The target is an EthD domain-containing protein from Pleosporales.

Target sequence: MINTSTARLLVPAVRVGRTRELPASVNHLNFQFWPHNLLIPSLACIKLSFFFRKSPTVTDAFFQKHYNHIHSDLTVACKKFHAVKIARYVQLYQSPGLKSKLQELGMDVLEYDACSQIWVRKWEDWEAFAGSDEYRAALMPDAEKFMNLEKGIQVMAG

Starting minibinder: MDRVEFDEDNPYAFAQRVYQRNLGIKDVDFEALFRAGEVDVSGFEPEARERFEALLEMLRAREQ

Modelled complex:
């Protein structure tokens, strides 16, 4: 979905990690006292964060619009996205203006233009989504339109 | 500038943004239209309509 880089699409080797079993704020409490809506499934998930750069062949405006509108629509339209019950999908855009403001504060700024985040309940759900026909046929070709695939996509899972 | 594109606890929020964007309208209560069976996509561009119809199918499956 988010990580539709070319020949190196598949997630780099990610160490086997545990899903968060419970949010720290509720892991010691009796759930019978809490409304069901306080037990948010995304809090017990593996979160994957995909960092990538804008293709040098497109404008910042095109990148942001295509990322936010077209790529997100394609991602959520995938049947496998819902079949494996992906819990949450977030996009973070790091504008050139925000990079500059952070640099003015003397901070070491990540040189990525965006970070996509997906929450899955178990590793196998991510593998099923990332290995799906829709991922390969729709998301990978779309990524080529706006991502710098030569720089690759860096992934953090936890 | 985080954007929550999809959240299983509120799947209608994403659909509402897509609907409003494709029709150029604001302040739509998409969930109400969806539950009433009154979602009209005739104003969508063909490729966007196809993607949105797939999303509608998934939302209907979630309501079962």
């Amino acid at each position: 979905m988010i990580n539709t880089s070319t020949a190196r699409l598949l997630v780099p080797a990610v160490r086997v990690g545990r899903t968060r079993e419970l949010p720290a704020s509720v892991n010691h409490l009796n759930f019978q006292f809490w409304p069901h809506n306080l037990l948010i499934p995304s809090l017990a998930c593996i979160k994957l964060s995909f960092f990538f750069r804008k293709s040098p062949t497109v404008t910042d405006a095109f990148f942001q619009k295509h990322y936010n509108h077209i790529h997100s629509d394609l991602t959520v339209a995938c049947k496998k996205f819902h079949a494996v019950k992906i819990a949450r999908y977030v996009q973070l855009y790091q504008s050139p203006g925000l990079k500059s403001k952070l640099q003015e504060l003397g901070m070491d700024v990540l040189e990525y233009d965006a970070c996509s985040q997906i929450w899955v309940r178990k590793w196998e759900d991510w593998e099923a989504f990332a290995g799906s026909d829709e991922y390969r046929a729709a998301l990978m070709p779309d990524a080529e339109k706006f991502m710098n695939l030569e720089k690759g996509i860096q992934v953090m899972a936890g | 500038m985080d954007r929550v594109e999809f959240d299983e606890d509120n799947p209608y929020a994403f659909a509402q943004r897509v609907y409003q964007r494709n029709l150029g309208i604001k302040d739509v209560d998409f969930e109400a239209l969806f539950r009433a069976g009154e979602v009209d996509v005739s104003g969508f561009e063909p490729e966007a309509r196809e993607r949105f119809e797939a999303l509608l199918e998934m939302l209907r499956a979630r309501e079962q």

Every structure and every effect on binding described here is predicted by computation, not measured.

The first variant carries F6Y, D9Y and M58K. The binder's strand residue Phe6 rests against target Val76, Phe81 and His82 and pairs backbones with Tyr89; its loop residue Asp9 grazes target Ile40 and Pro41, and its helical Met58 meets target Lys79 and His82. Predicted binding is greatly reduced, and the starting design remains the incumbent. No reliable pose emerges, though a lysine beside target Lys79 may be repelled.

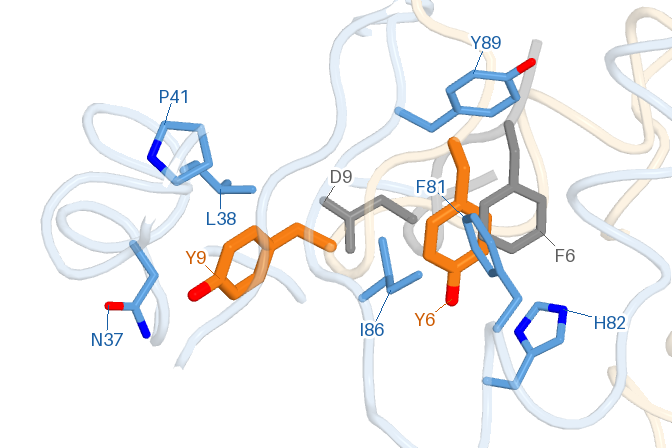
F6Y and D9Y with target Pro41, Phe81, His82 and Tyr89, showing old side chains in gray, new ones in orange and target residues in blue. The close-ups each come from a single predicted structure, whose polar contacts are dashed; only those that persist from model to model count as bonds in the text.

V4L, F6A and D7Q all alter the binder's strand, where Phe6 is flanked by Val4, lying on target Arg88 and Val90, and Asp7, brushing target Ala87 and Arg88. The modelled interaction gets much weaker. The binder's placement becomes uncertain, plausibly because alanine cannot fill the space of a ring.

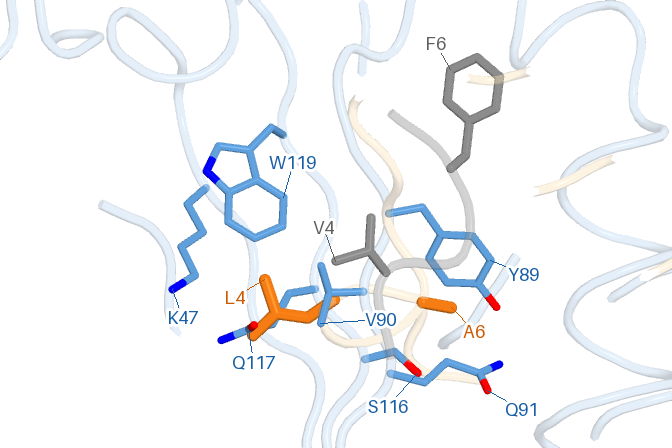
F6A and V4L, superposed on the earlier pose, with target Tyr89, Val90 and Gln91.

Next come V4W, F14Y and M58A, revisiting binder Val4 and Met58 and adding Phe14, which leans from the first helix onto target Ser72 and Val76. Predicted binding is improved, making this the incumbent. Binder Trp4 touches target Asn68 and His69 and takes over the backbone pairing with Gln91 from binder Arg3, while Ala58 meets target Ala77. The new tyrosine hydrogen-bonds to target Ser72 and Asp73. Its hydroxyl probably suits that polar patch, although the mutations cannot be credited separately.

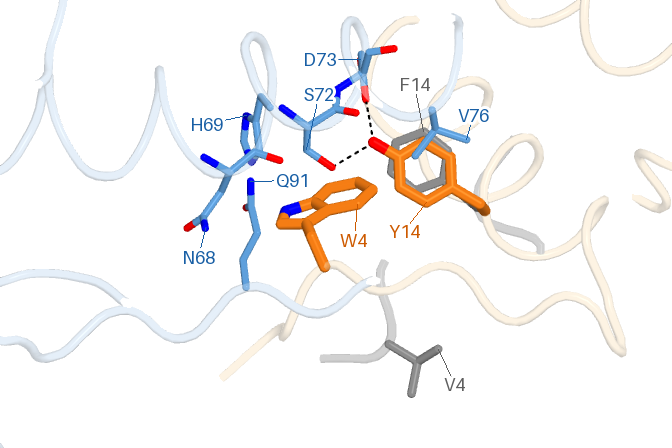
V4W and F14Y with target Asn68, His69, Ser72 and Asp73, the old binder superposed on the new pose.

E8P, A54S and E57D follow. The binder's loop residue Glu8 pairs backbones with target Ala87 and forms a salt bridge to Arg121; in its third helix, Ala54 grazes target Ala77 and Glu57 bridges to target Lys79. The modelled interaction weakens sharply. Both salt bridges vanish, as does the bond to Ala87, perhaps because proline has no amide hydrogen.

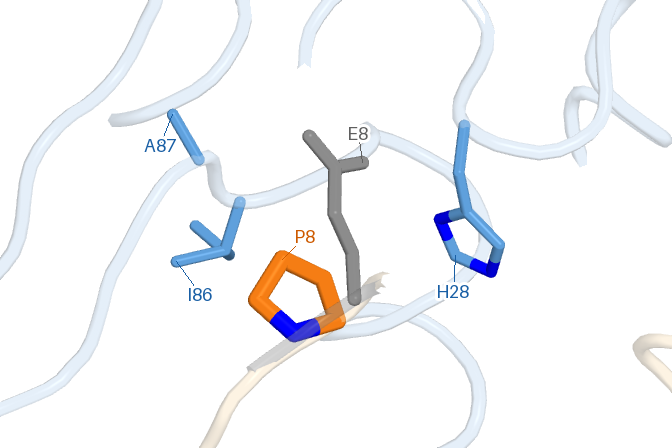
E8P with target Ile86 and Ala87, the old binder superposed on the new pose.

Another variant combines F6Y, Y14F and R51V, changing the two binder rings beside target Val76 and a third-helix arginine lying across target Ile70 and Leu74. Predicted binding is essentially unchanged, and the incumbent stays. Binder Tyr6 adds packing against target Tyr89, binder Phe14 loses the hydrogen bonds, and the valine touches target Asp73 and Leu74. Gains may offset losses, but tyrosine can evidently fit position 6.

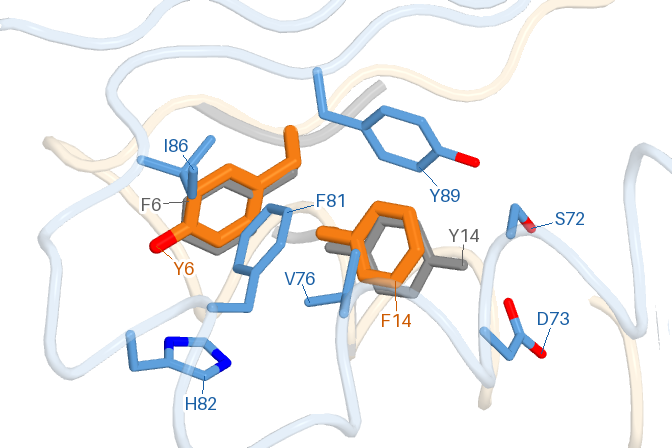
F6Y and Y14F with target Ser72, Asp73, Phe81 and Tyr89.

W4T, Y14N and R62T replace the binder's tryptophan beside target Asn68, its tyrosine beside target Asp73, and a third-helix arginine hydrogen-bonded to target His82. A large drop in predicted binding results. Binder Thr4 bonds to target Arg88, but Asn14 scarcely reaches target Val76 and binder Thr62 has no lasting partner. The shorter helical side chains seem unable to span the gap.

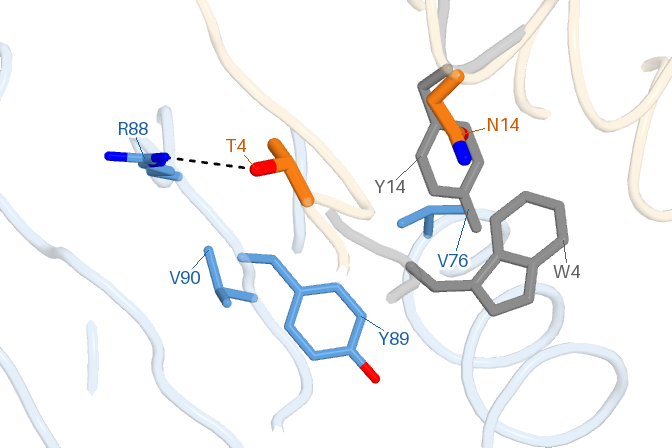
W4T and Y14N with target Val76 and Arg88, the old binder superposed on the new pose.

With F6R, E8V and R21N, binder Phe6 and Glu8 change alongside first-helix Arg21, which touches target His69 and pairs with the charge of Asp73. The modelled interaction gets far weaker, leaving no dependable pose. Placing a charge among nonpolar groups while removing salt bridges is a likely cause.

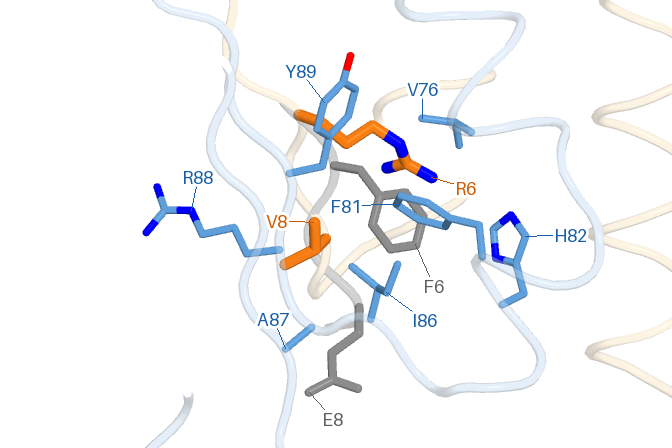
F6R and E8V, superposed on the earlier pose, with target Val76, Phe81 and Ala87.

E8G, N22D and A61E alter the binder glutamate paired with target Arg121 and two helical positions without persistent contacts. The modelled interaction gets stronger, and all three are carried forward. Binder Gly8 keeps the backbone bond to target Ala87, and Glu61 gains a salt bridge to target Lys79. That pairing may outweigh both the lost bridge and the like charges of binder Asp22 and target Asp73.

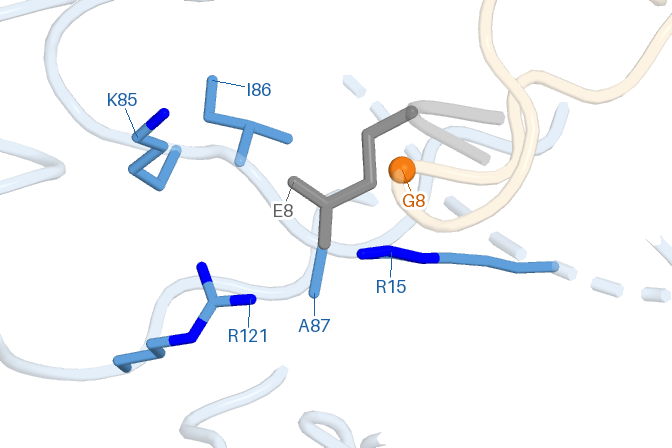
E8G with target Ile86, Ala87 and Arg121.

The next mutations are D7T, V18I and A58F. Binder Asp7 skims target Ala87, first-helix Val18 meets target Asp73, and Ala58 now sits against target Lys79. Predicted binding is severely reduced. Without a trustworthy pose, crowding by the larger helical side chains is only a conjecture.

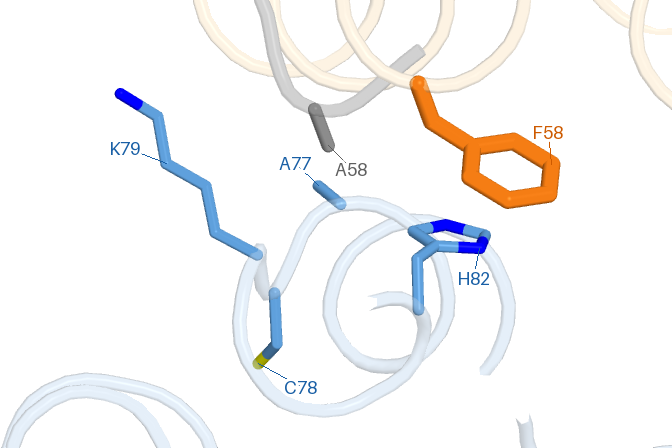
A58F with target Ala77, Lys79 and His82.

E5K, Y14F and E57Y remove the hydroxyl bonded to target Ser72 and Asp73, plus the charges linking binder Glu5 to target Arg88 and binder Glu57 to target Lys79. The modelled interaction gets weaker. In a shifted pose, binder Lys5 bonds to target Asn68 and Tyr89, while both new rings retain packing. The lost polar pairings probably cost more than the rearrangement recovers.

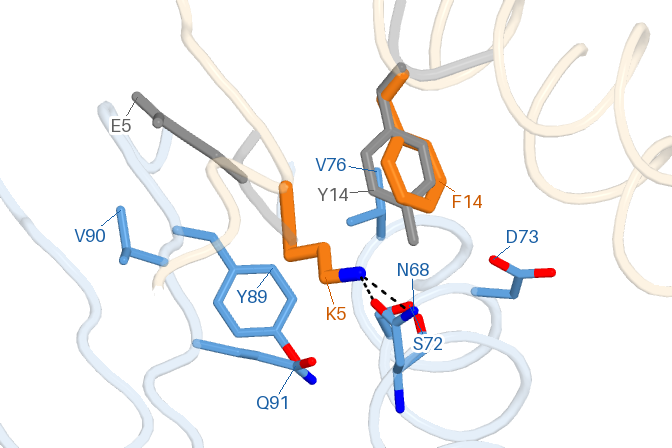
E5K and Y14F with target Asn68, Ser72, Asp73 and Tyr89.

F6W, Y14A and L59S affect the binder rings on either side of target Val76 and a third-helix leucine in faint contact with target His82. Predicted binding falls steeply, and no clear pose is found. Tryptophan may be too large for its site, and alanine too small to replace tyrosine.

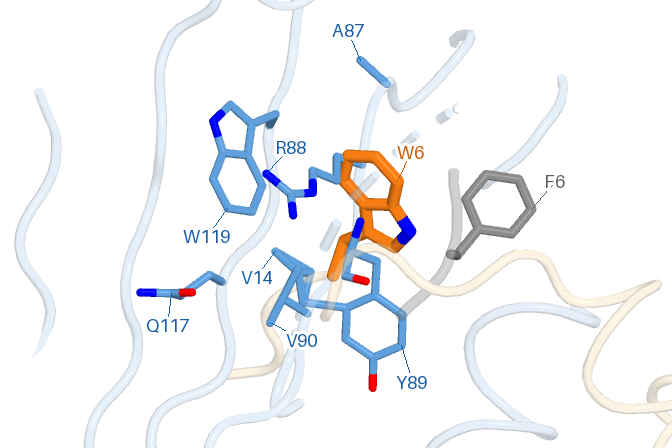
F6W, superposed on the earlier pose, with target Arg88, Tyr89 and Val90.

In D7Y, D9M and R51V, the binder's outgoing aspartates have little or no target contact, whereas its arginine covers target Ile70 and Leu74. The modelled interaction becomes much weaker. The tyrosine reaches target Arg88, the valine meets target Asp73 and Leu74, and the methionine stays free. These contacts do not explain the loss, though the earlier tolerance of R51V casts suspicion on replacing the aspartates.

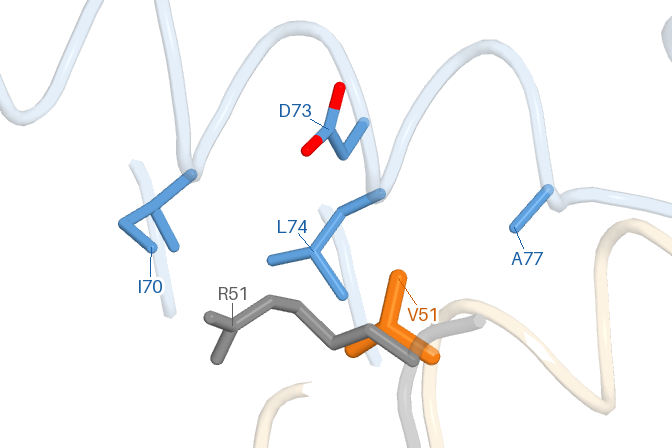
R51V with target Ile70, Asp73 and Leu74.

W4Y, Y14K and E61Y exchange binder residues that engage target Gln91, Asp73 and Lys79, respectively. Predicted binding is reduced. The pose moves, with binder Tyr4 on target Arg88 and Val90, and Lys14 bonding to target Ser72 and Asp73. The lysine's new salt bridge apparently fails to make up for those lost at binder positions 5 and 61.

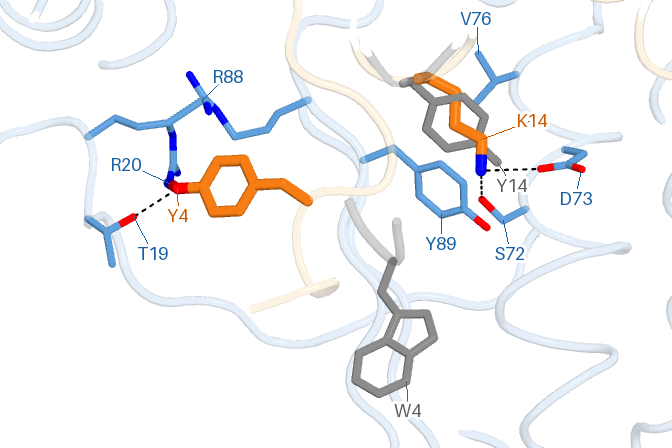
W4Y and Y14K with target Ser72, Asp73 and Arg88, the old binder superposed on the new pose.

F6K, Y14L and R21Y change the binder's ring against target Phe81 and its polar partners for target Asp73. The result is a far weaker modelled interaction with no settled pose. Lysine probably suits the nonpolar site poorly, and neither helical replacement offers the aspartate a countercharge.

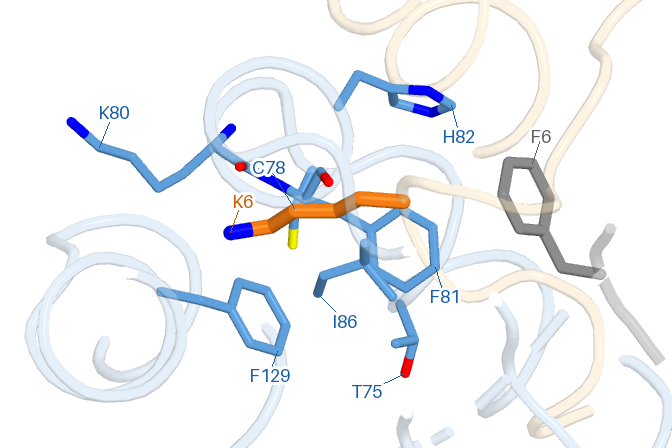
F6K, superposed on the earlier pose, with target Phe81, His82 and Ile86.

E5D, D7T and A54S involve binder Glu5, which engages target Arg88 and Val90, and two residues lightly touching target Ala87 and Ala77. Here predicted binding is reduced. Binder Asp5 keeps the salt bridge but leaves target Val90, the threonine meets target Arg88, and the serine gains nothing. Glutamate's extra length may matter for packing.

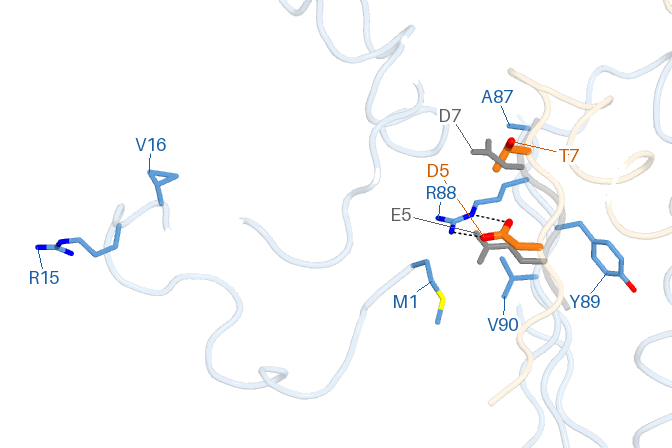
E5D and D7T with target Ala87, Arg88 and Val90.

R3I, W4V and E47D come next. Binder Trp4 pairs backbones with target Gln91, while the binder's loop Arg3 and helical Glu47 have no regular partners. The modelled interaction gets stronger, and this variant becomes the incumbent. Val4 preserves the backbone bond and nestles against target Asn68 and Gln91; the other two remain out of contact. Valine's preference for strands may help, though its effect is not isolated.

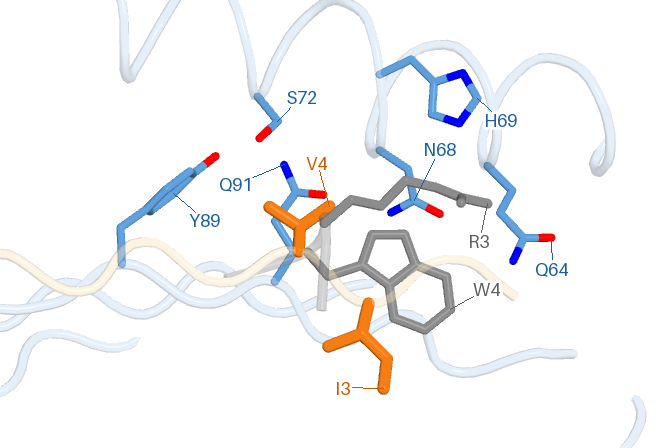
W4V and R3I with target Asn68, His69 and Gln91.

A54T, A58F and E61R lie along the binder's third helix, where Ala54 brushes target Ala77 and the other two contact target Lys79. Predicted binding is greatly reduced. The threonine presses on target Ala77 and the phenylalanine on His82, but the arginine finds no partner, and binder Tyr14 and Val18 lose packing against target Asp73. Added bulk may displace the helices, compounding the lost salt bridge.

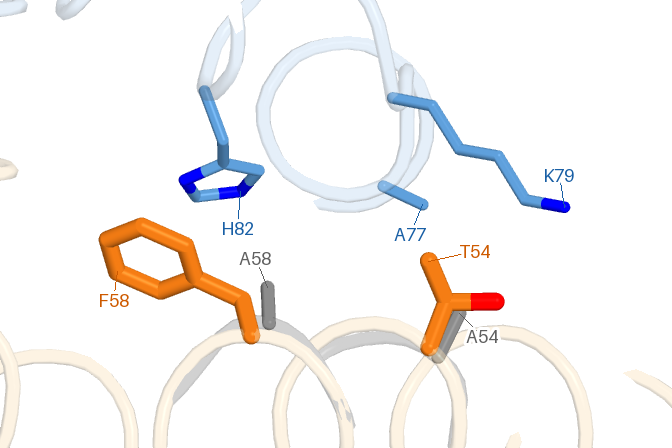
A58F and A54T with target Ala77, Lys79 and His82, the old binder superposed on the new pose.

The best design is thus the last incumbent, with predicted binding far above the start. It carries R3I, E8G, F14Y, N22D, E47D, M58A and A61E, with position 4 restored to valine.

Final sequence: MDIVEFDGDNPYAYAQRVYQRDLGIKDVDFEALFRAGEVDVSGFEPDARERFEALLEALREREQ

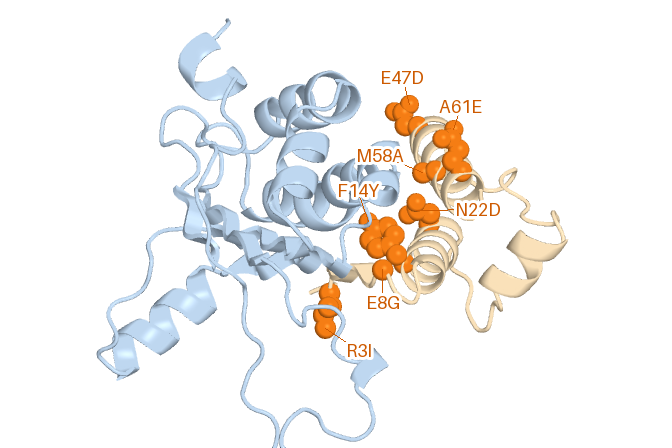
The whole final complex, with the target pale blue, the binder pale orange and side chains that differ from the start as orange spheres.

Because mutations came in groups, individual preferences remain inferences. The predictions favor a binder strand and adjoining loop whose positions 4, 6 and 8 pair backbones with target Gln91, Tyr89 and Ala87. Valine suits position 4 and glycine position 8, while glutamate at 5 reaches target Arg88 and Val90. Position 6 calls for phenylalanine, or possibly tyrosine, against target Val76, Phe81 and His82.

On the binder's helices, they favor Tyr14 and Arg21 around target Asp73, glutamates at 57 and 61 near target Lys79, Arg62 against target His82, and small alanines at 54 and 58. They argue against charged, tiny or oversized side chains at 6, proline at 8, loss of the ring at 14, phenylalanine at 58 and positive charge facing target Lys79. Variants replacing binder Asp7 or Asp9 also show reduced predicted binding, although those residues hardly touch the target.